# Editing a nanobody against a bacterial FHA domain-containing protein

The target is a bacterial FHA domain-containing protein: MMELHILNKASGDTLGEFALGDSSELIIGRDESCDVRINARSISREHCVIEQVDGEMRIRDMDSRGGTYCDNERINEIRIEDGMEITVGPAVLRFLDSGL

The starting nanobody, numbered sequentially rather than by an antibody scheme, is: QVQLQESGGGLVQAGGSLRLSCTTSGFDVSNYALSWFRQAPGEEREFVGAISADGGRTYYADSVKGRFTISRDNAKNTFYLQMNSLKTEDTAVYYCAAALDIEWRGFPLLDYVYWGQGTQVTVSS

Backbone model:
């Protein structure tokens, strides 16, 4: 089961830890309707999305102004893997798969 | 490393003005909710005011509304508290604080995780 840990990019501190379900998408953005709301100027209203596609979890940038980053590289879409960290503005999304 | 440092405190006569600064490092100040708090001797720490992370909204405690103004200068990684029409009850140690403004499905994850060391403001009659 995949967990999402939300971290402060600057400090590395964990702000929250959440289990991800097997269905539906998780929208990340500044808009109050987003599942993860990041209320900062660098974040687009709908910035990126975490989604399950054919049993594979992916994160996809939604044509954001500020970008979605893995290893300091701007991505359009990438498969989520255990231990991966995705940077979205002031936040880091860390993914951990318990394997159970 | 994230650091916040207040400056600009001092002694001022009632009715006077003073501007406090909070200089930040280790983060982009425009991505954080930034706040001022104060603590008078023998009292609990009190919220003074805040500016939202998305850059447009300011909030003030009723006791300072209309007299105090929060602003920021992102080029200098600094935000300010302009204090006008000061009263003796404004005497306190003033602290700046920062928190990311993040929610999980409407549940706020805010915790003021970074605090300055404080600067003394003393208002004499």
């Amino acid at each position: 089961m995949m967990e999402l840990h939300i971290l402060n990019k600057a400090s590395g501190d964990t702000l929250g830890e959440f289990a991800l379900g097997d269905s539906s998408e998780l929208i990340i953005g500044r808009d109050e309707s987003c599942d993860v709301r990041i209320n900062a100027r660098s974040i687009s209203r709908e910035h990126c999305v975490i989604e399950q596609v054919d049993g594979e979890m992916r994160i996809r940038d939604m044509d954001s102004r500020g970008g979605t980053y893995c290893d300091n590289e701007r991505i359009n879409e990438i498969r989520i893997e255990d231990g991966m960290e995705i940077t979205v503005g002031p936040a880091v999304l860390r993914f951990l798969d318990s394997g159970l | 490393q994230v650091q916040l440092q207040e400056s600009g405190g001092g002694l001022v006569q009632a009715g006077g003005s003073l501007r406090l600064s909070c200089t930040t490092s280790g983060f982009d100040v425009s991505n954080y909710a930034l706040s001022w708090f104060r603590q008078a001797p023998g009292e609990e720490r009190e919220f003074v005011g805040a500016i939202s992370a998305d850059g447009g909204r300011t909030y003030y405690a009723d006791s300072v509304k209309g007299r105090f103004t929060i602003s920021r200068d992102n080029a200098k990684n600094t935000f300010y508290l302009q204090m006008n029409s000061l009263k003796t009850e404004d005497t306190a140690v003033y602290y700046c604080a920062a928190a990311l403004d993040i929610e999980w499905r409407g549940f706020p994850l805010l915790d003021y995780v970074y605090w300055g060391q404080g600067t003394q403001v003393t208002v004499s009659s």

All structures and binding changes here are computed predictions, not laboratory measurements.

## 1. S30->D, N31->D and R105->G

Do S30->D, N31->D and R105->G make a stronger or weaker binder? Stronger, by prediction, and this candidate becomes the running best.

In CDR1, S30 only grazes the target's R41, whereas D30 packs against it and forms a salt bridge. D31 keeps the old contacts with target A40, S42 and P90 and adds hydrogen bonds to the backbone of R41 and S42. In CDR3, G105 gives up arginine's packing and salt bridge with target D35 but keeps the backbone hydrogen bond. Acidic side chains plausibly suit the target's R41 loop, though no edit can be credited alone.

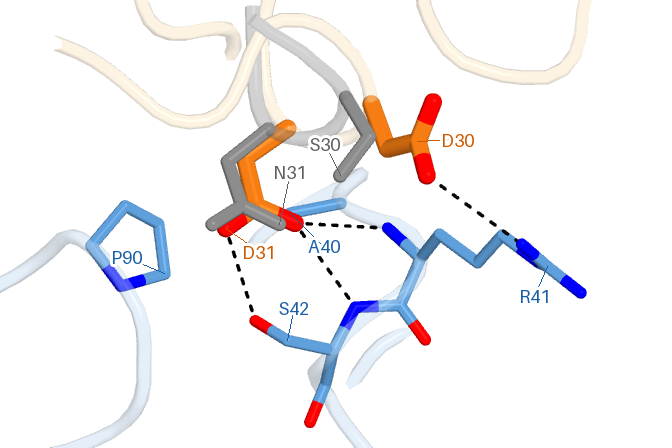
N31->D and S30->D near target A40, R41, S42 and P90, with old side chains gray, new ones orange and target residues blue. Throughout, dashed lines are the polar contacts of just the one model drawn; a bond that most other predictions lack is treated as absent in the text.

## 2. I102->W

What's the likely effect of I102->W? A large predicted loss in binding.

In CDR3, I102 rests against I6 and I38, hydrophobic residues on the target's strands. Tryptophan lies against target L15, G16 and F18 instead, and the binder's G105 loses its backbone bond to target D35. The double ring may be too bulky for the original spot, disturbing the loop around it.

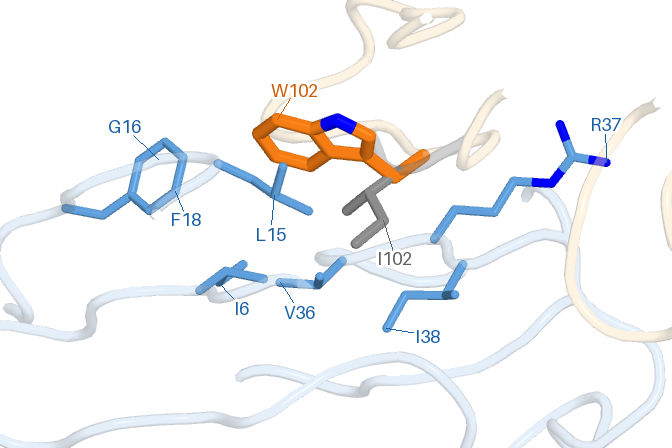
I102->W among target I6, L15, G16, F18 and I38.

## 3. I102->F

Suppose you're considering the I102->F variant: does it bind better or worse than the running best? Better, the model predicts, and the edit is carried forward with the first three.

Phenylalanine keeps the contact with target I6 and trades I38 for L15 and V36. The binder's V113 also settles against target A10 and S11, although its E103 and W104 lose some packing. A single flat ring seems to fit this hydrophobic patch better than either isoleucine or tryptophan.

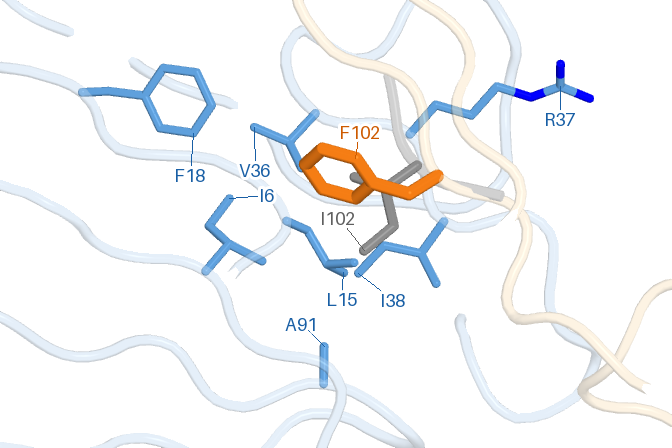
I102->F among target I6, L15, V36 and I38.

## 4. A53->S, G105->R and L109->M

Is the combination of A53->S, G105->R and L109->M affinity-enhancing, affinity-reducing or neutral? It is predicted to be strongly affinity-reducing.

Position 53 in CDR2 stays at the fringe of the interface. The restored R105 packs against target D35 and bonds to its backbone, without recovering the original salt bridge. M109 loosens leucine's contact with target L15, and the binder's nearby D111 loses its hydrogen bonds to target N8 and S11. A disturbed CDR3 could explain the drop, but the edits' effects can't be separated.

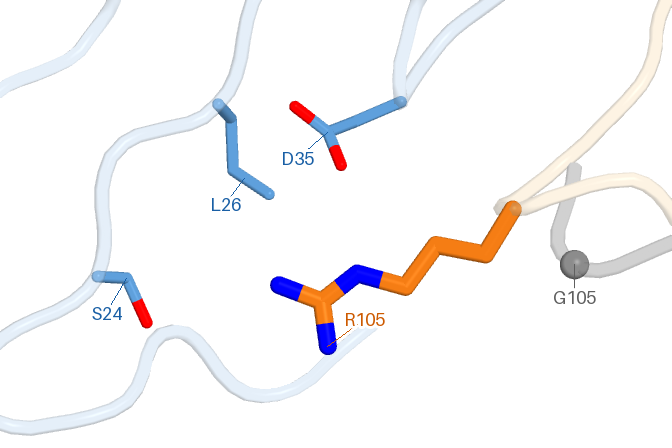
G105->R beside target S24, L26 and D35.

## 5. F102->D

True or false: F102->D changes binding very little. False; predicted binding deteriorates sharply.

The binder's F102 sits against target I6, L15 and V36, and with aspartate there the model finds no reliable placement for the nanobody. A small, charged side chain would probably leave the patch unfilled and shed water with no compensating partner.

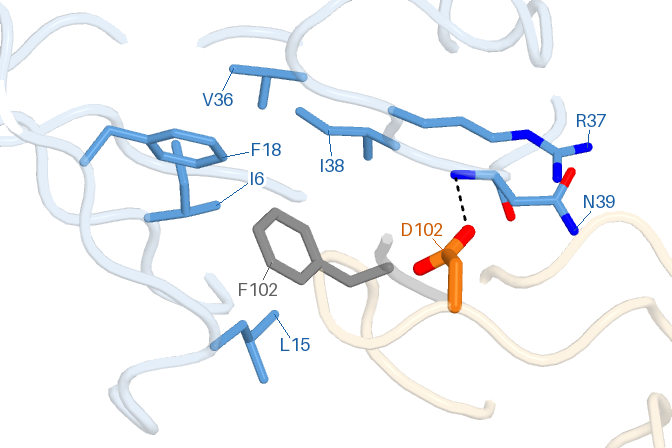
F102->D with target I6, L15, F18 and V36.

## 6. A53->S

Is A53->S worth making on its own? Not for binding, where no real change is expected, so the running best keeps alanine.

In CDR2, A53 just brushes the target's N39, and serine adds a hydrogen bond to that residue's backbone. The bond may simply replace one with water. This result also suggests that candidate 4's loss involves its CDR3 edits.

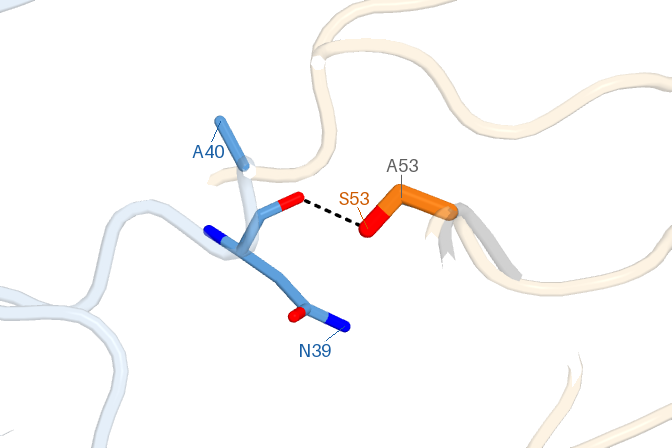
A53->S next to target N39 and A40.

## 7. D111->K

Would you call the binder stronger or weaker after D111->K? Much weaker, according to the prediction.

D111 in CDR3 lies close to the target's D13, so reversing its charge removes a possible repulsion. But aspartate also hydrogen-bonds to target N8 and S11 and packs against D13 and L15. Lysine exchanges all that for a bond to the backbone of target T14. Those original contacts apparently outweigh the cost of neighbouring like charges.

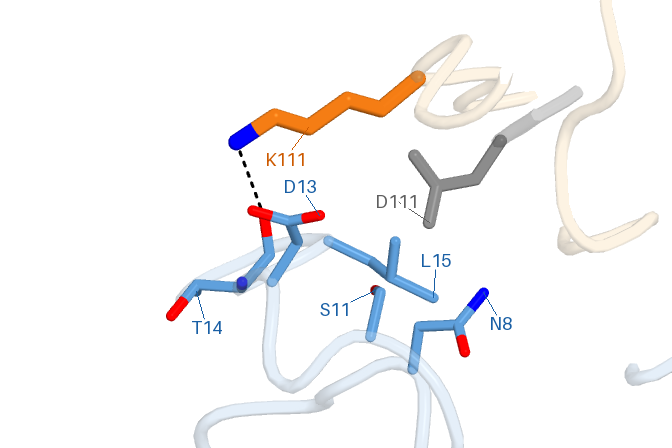
D111->K near target N8, S11, D13, T14 and L15.

## 8. D30->Q, L100->Q and D101->T

What are D30->Q, L100->Q and D101->T likely to do? The model predicts a steep loss in binding.

In the running best, D30 and D101 make backbone hydrogen bonds with target R41 and N39 respectively, while L100 lies against target N8 and P90. The candidate has no trustworthy bound structure. Removing the charge near R41 or making position 100 polar could each contribute.

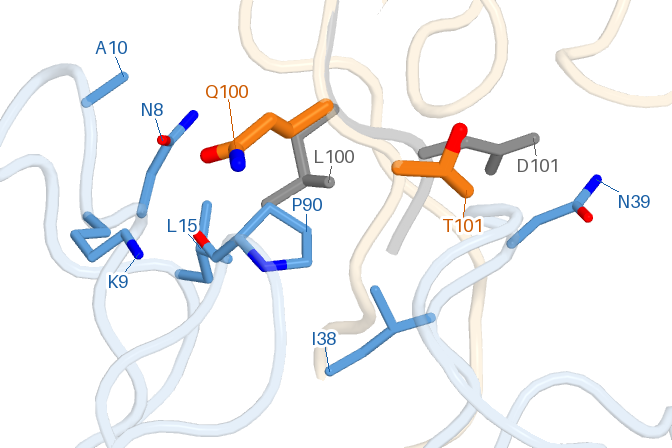
L100->Q and D101->T, laid onto the earlier design's pose, near target N8, L15, N39 and P90.

## 9. F102->R

If you ordered the F102->R variant, should you expect better or worse binding than the running best? Far worse, by prediction.

The model can't settle on a complex once the ring facing target I6, L15 and V36 is replaced. Arginine is long enough to reach them, but ends in a charge. With both aspartate and arginine faring badly, this patch appears to reject charge of either sign.

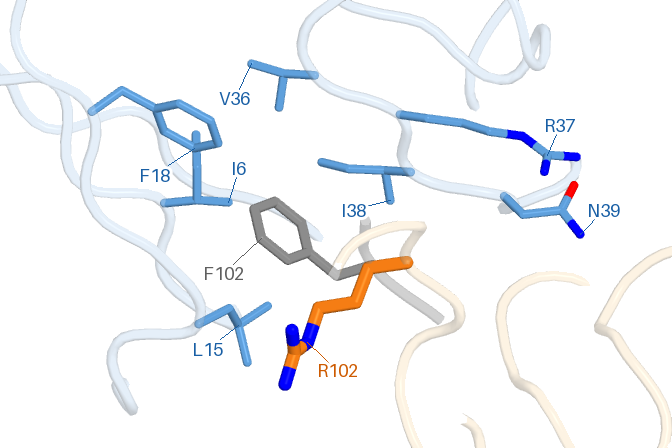
F102->R with target I6, L15, F18 and V36.

## 10. F102->W, L109->H and D111->Y

How would you categorise F102->W, L109->H and D111->Y together? As strongly affinity-reducing, in the model.

W102 still reaches target I6 and L15 but swaps V36 for G16 and I38. H109 loses leucine's contact with target L15 and finds no stable partner. Y111 touches L15 but lacks aspartate's hydrogen bonds to target N8 and S11. The tryptophan echoes candidate 2, though any of these CDR3 edits could share the blame.

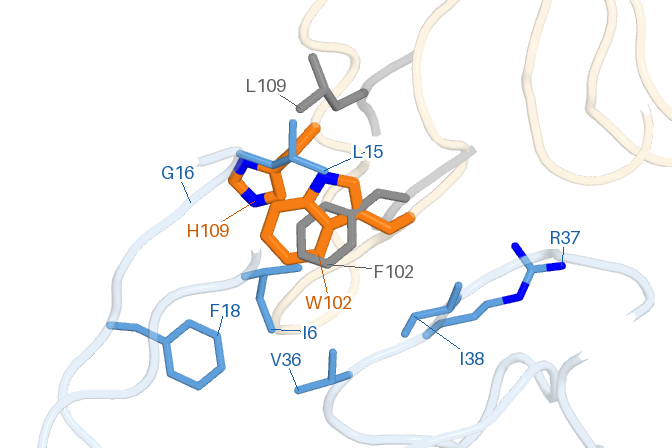
F102->W and L109->H near target I6, L15, G16, V36 and I38.

## 11. L100->W

True or false: L100->W leaves binding about where it is. False; computed binding falls a long way.

The binder's L100 fits against target N8 and P90, and the tryptophan variant yields no dependable pose. Both side chains are hydrophobic, so size or shape is the likelier problem: there may be no room for a large, rigid ring.

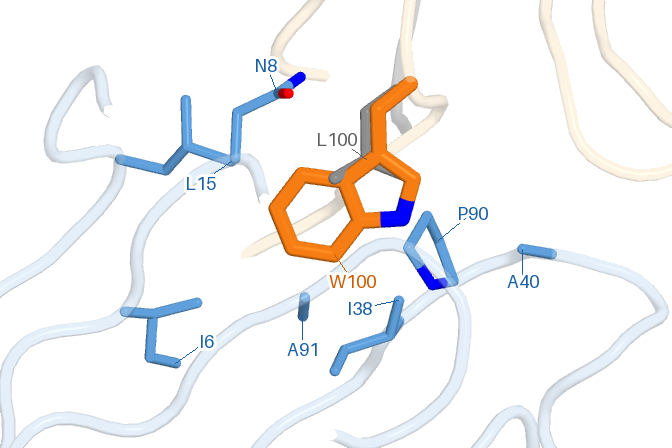
L100->W among target N8, L15, I38 and P90.

## 12. D31->L, W104->K and Y114->V

Are D31->L, W104->K and Y114->V worth a try? Probably not, as binding is predicted to fall sharply.

The model can't place this candidate with confidence, so only the old contacts offer clues. Leucine can't reproduce D31's side-chain hydrogen bonding to the target's R41 and S42. Lysine puts a charge where W104 covers target F18, L26, D35 and V36, a mostly hydrophobic surface. Y114 only skims target A10, which says little about its role.

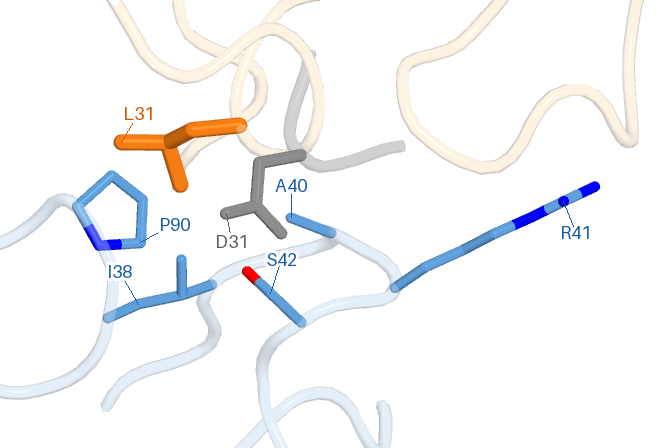
D31->L beside target A40, R41, S42 and P90.

## 13. D30->R, S52->N and D101->L

With D30->R, S52->N and D101->L, is the binder stronger or weaker? It is predicted to be much weaker.

The contacts hardly change. N52 in CDR2, like serine, only grazes target N39, and L101 retains the backbone bond and packing there. R30 also keeps its contacts with target R41, but now sets one positive charge beside another. That repulsion is a plausible cause, though it isn't tested alone.

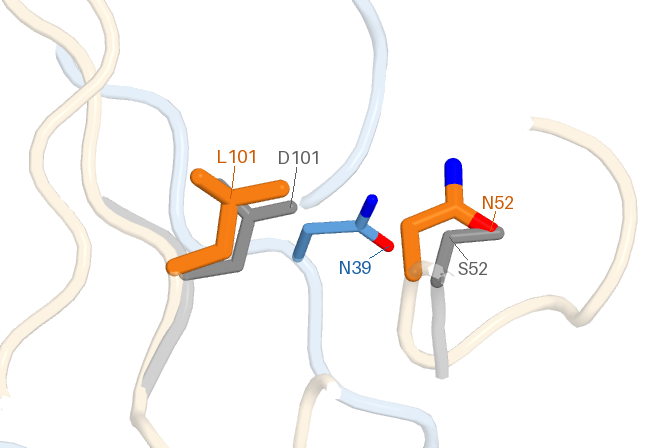
D101->L and S52->N around target N39.

## 14. Y32->R, G105->T and Y114->V

What should we expect from Y32->R, G105->T and Y114->V? A large loss in modelled binding.

In the running best, Y32 and Y114 make only glancing contact with target A10, as G105 does with target D35. The candidate has no reliable pose, and such light contacts don't explain why. The tyrosines may support the binder's loops, or glycine may allow a bend that threonine resists.

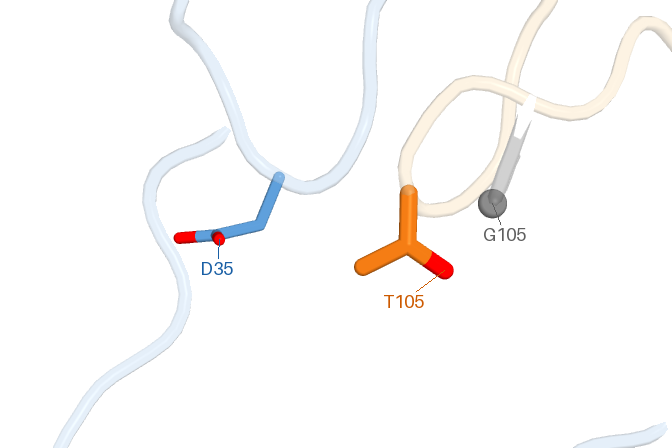
G105->T next to target D35.

## 15. Y32->V, E103->W and W104->V

Say you're weighing up a variant with Y32->V, E103->W and W104->V: does it bind better or worse? Far worse, the prediction says.

No convincing complex emerges. Y32 has little direct contact to lose, but E103 forms a salt bridge and a backbone bond with target R37, and tryptophan can't supply the charge. Valine is also probably too small to cover target F18, L26 and V36 as W104 does.

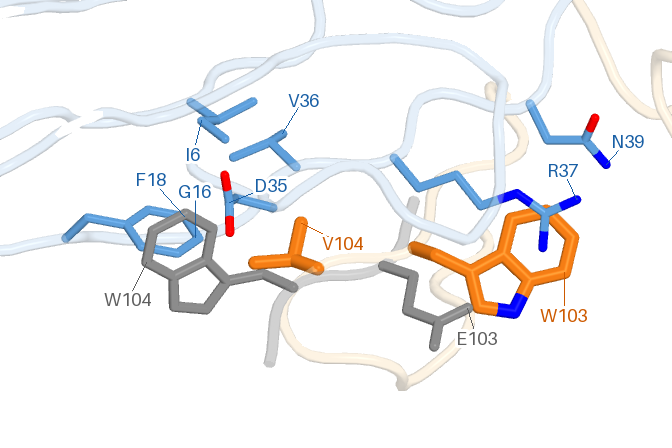
W104->V and E103->W near target F18, D35, V36 and R37.

## 16. Y114->I

Does Y114->I enhance affinity, reduce it or leave it alone? It greatly reduces predicted affinity.

Both side chains, at the end of CDR3, barely reach target A10, so their own contacts don't explain the result. Elsewhere, the binder's L100 and D111 lose contacts with target N8, and its L109 leaves target L15, although some new packing appears. Tyrosine may help hold CDR3 in shape.

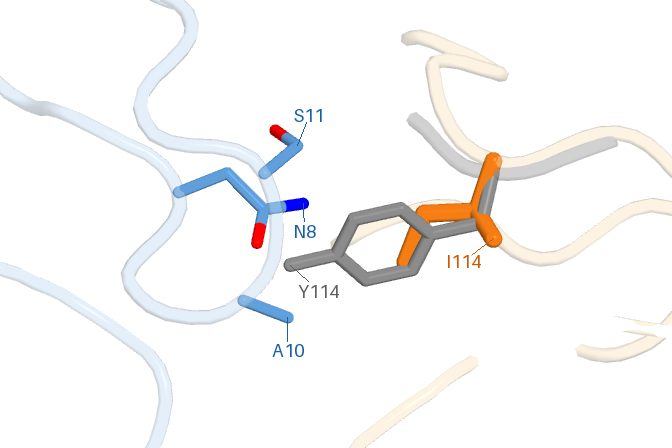
Y114->I, with the old binder laid onto the new pose, near target N8, A10 and S11.

## 17. D31->N, F102->L and D111->I

True or false: D31->N, F102->L and D111->I make little difference to binding. False; the model predicts a severe drop.

N31 keeps a hydrogen bond to target S42 but loses those to the backbone of R41 and S42. L102 reaches target I6 and L15 but not V36. I111 packs against L15 without bonding to target N8 or S11. Each keeps only part of its predecessor's contacts, and the losses may add up.

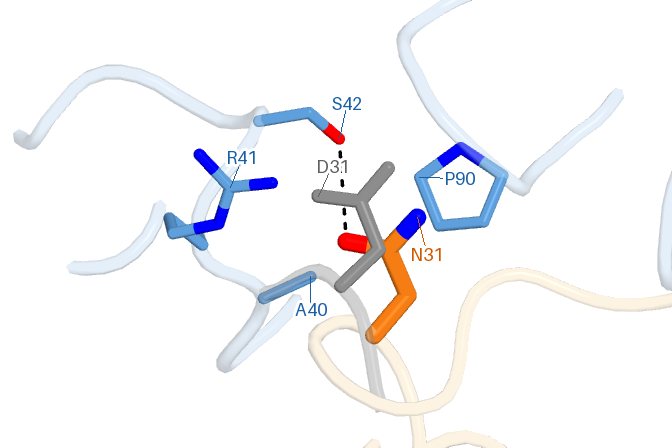
D31->N beside target A40, R41, S42 and P90.

## 18. D101->H

Is there anything to gain from D101->H? Not in binding, which is expected to stay about the same, so the edit isn't kept.

Histidine preserves the backbone bond and packing with target N39 and adds another hydrogen bond to it. The main interaction at this CDR3 position runs through the backbone, which may be why such a different side chain is tolerated.

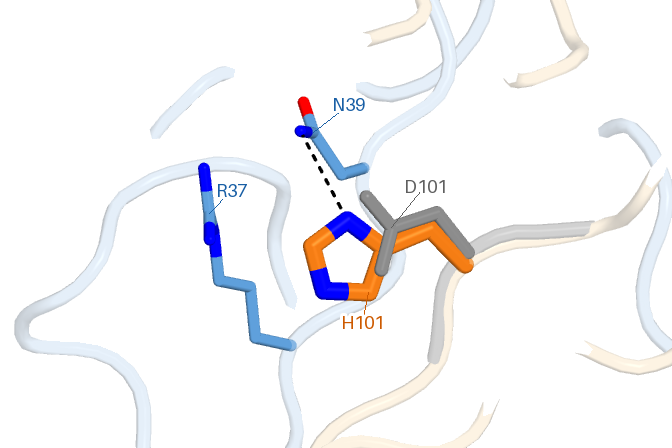
D101->H next to target R37 and N39.

## 19. D101->E, W104->F and D111->E

Would D101->E, W104->F and D111->E give a stronger or weaker binder? A much weaker one, by prediction.

E101 keeps its hold on target N39 and adds a hydrogen bond. F104 still meets target F18 and V36 but no longer L26 or D35. E111 loses the bonds to target N8 and S11 while staying near the negative D13. Each edit preserves chemical class, so exact size and reach probably matter, most plausibly at 104 and 111.

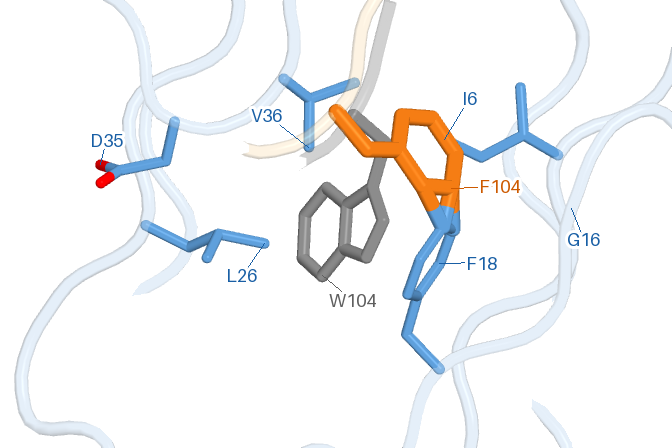
W104->F among target F18, L26, D35 and V36.

## What this target wants from a binder

The best design overall is candidate 3, carrying S30->D, N31->D, I102->F and R105->G: QVQLQESGGGLVQAGGSLRLSCTTSGFDVDDYALSWFRQAPGEEREFVGAISADGGRTYYADSVKGRFTISRDNAKNTFYLQMNSLKTEDTAVYYCAAALDFEWGGFPLLDYVYWGQGTQVTVSS

It is predicted to bind far better than the starting nanobody, with moderate confidence in the modelled interface.

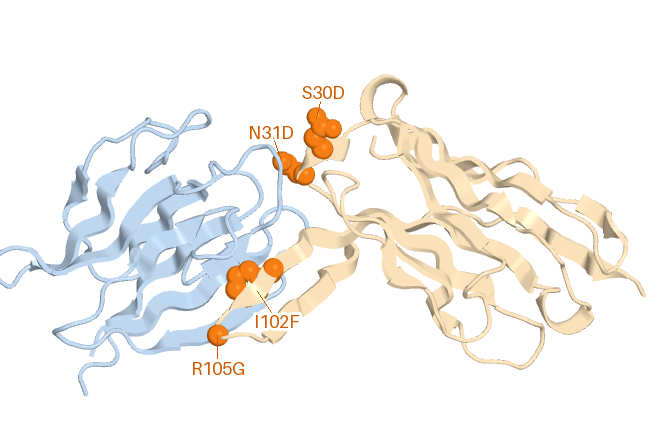
The final complex, with the target pale blue, the binder pale orange and side chains that differ from the start as orange spheres.

The predictions favor a CDR3 that lays well-fitted hydrophobic side chains across the target's strands. The clearest case is phenylalanine at 102, against target I6, L15 and V36. Leucine suits 100, and combined edits suggest keeping W104 over target F18, L26 and V36, and L109 against target L15.

Around that core, they favor acidic residues: D30 and D31 at the target's R41 and S42 loop, E103 opposite target R37, and D111 bonding to target N8 and S11. Of these, only position 111 is tested alone. Glycine at 105 belongs to the favored combination, and Y114 appears to matter despite hardly touching the target.

The predictions argue against charge at 102, tryptophan at 100 or 102, and replacements for D111 that sacrifice its hydrogen bonds. Extra hydrogen bonds to target N39, from binder position 53 or 101, bring no expected gain in binding.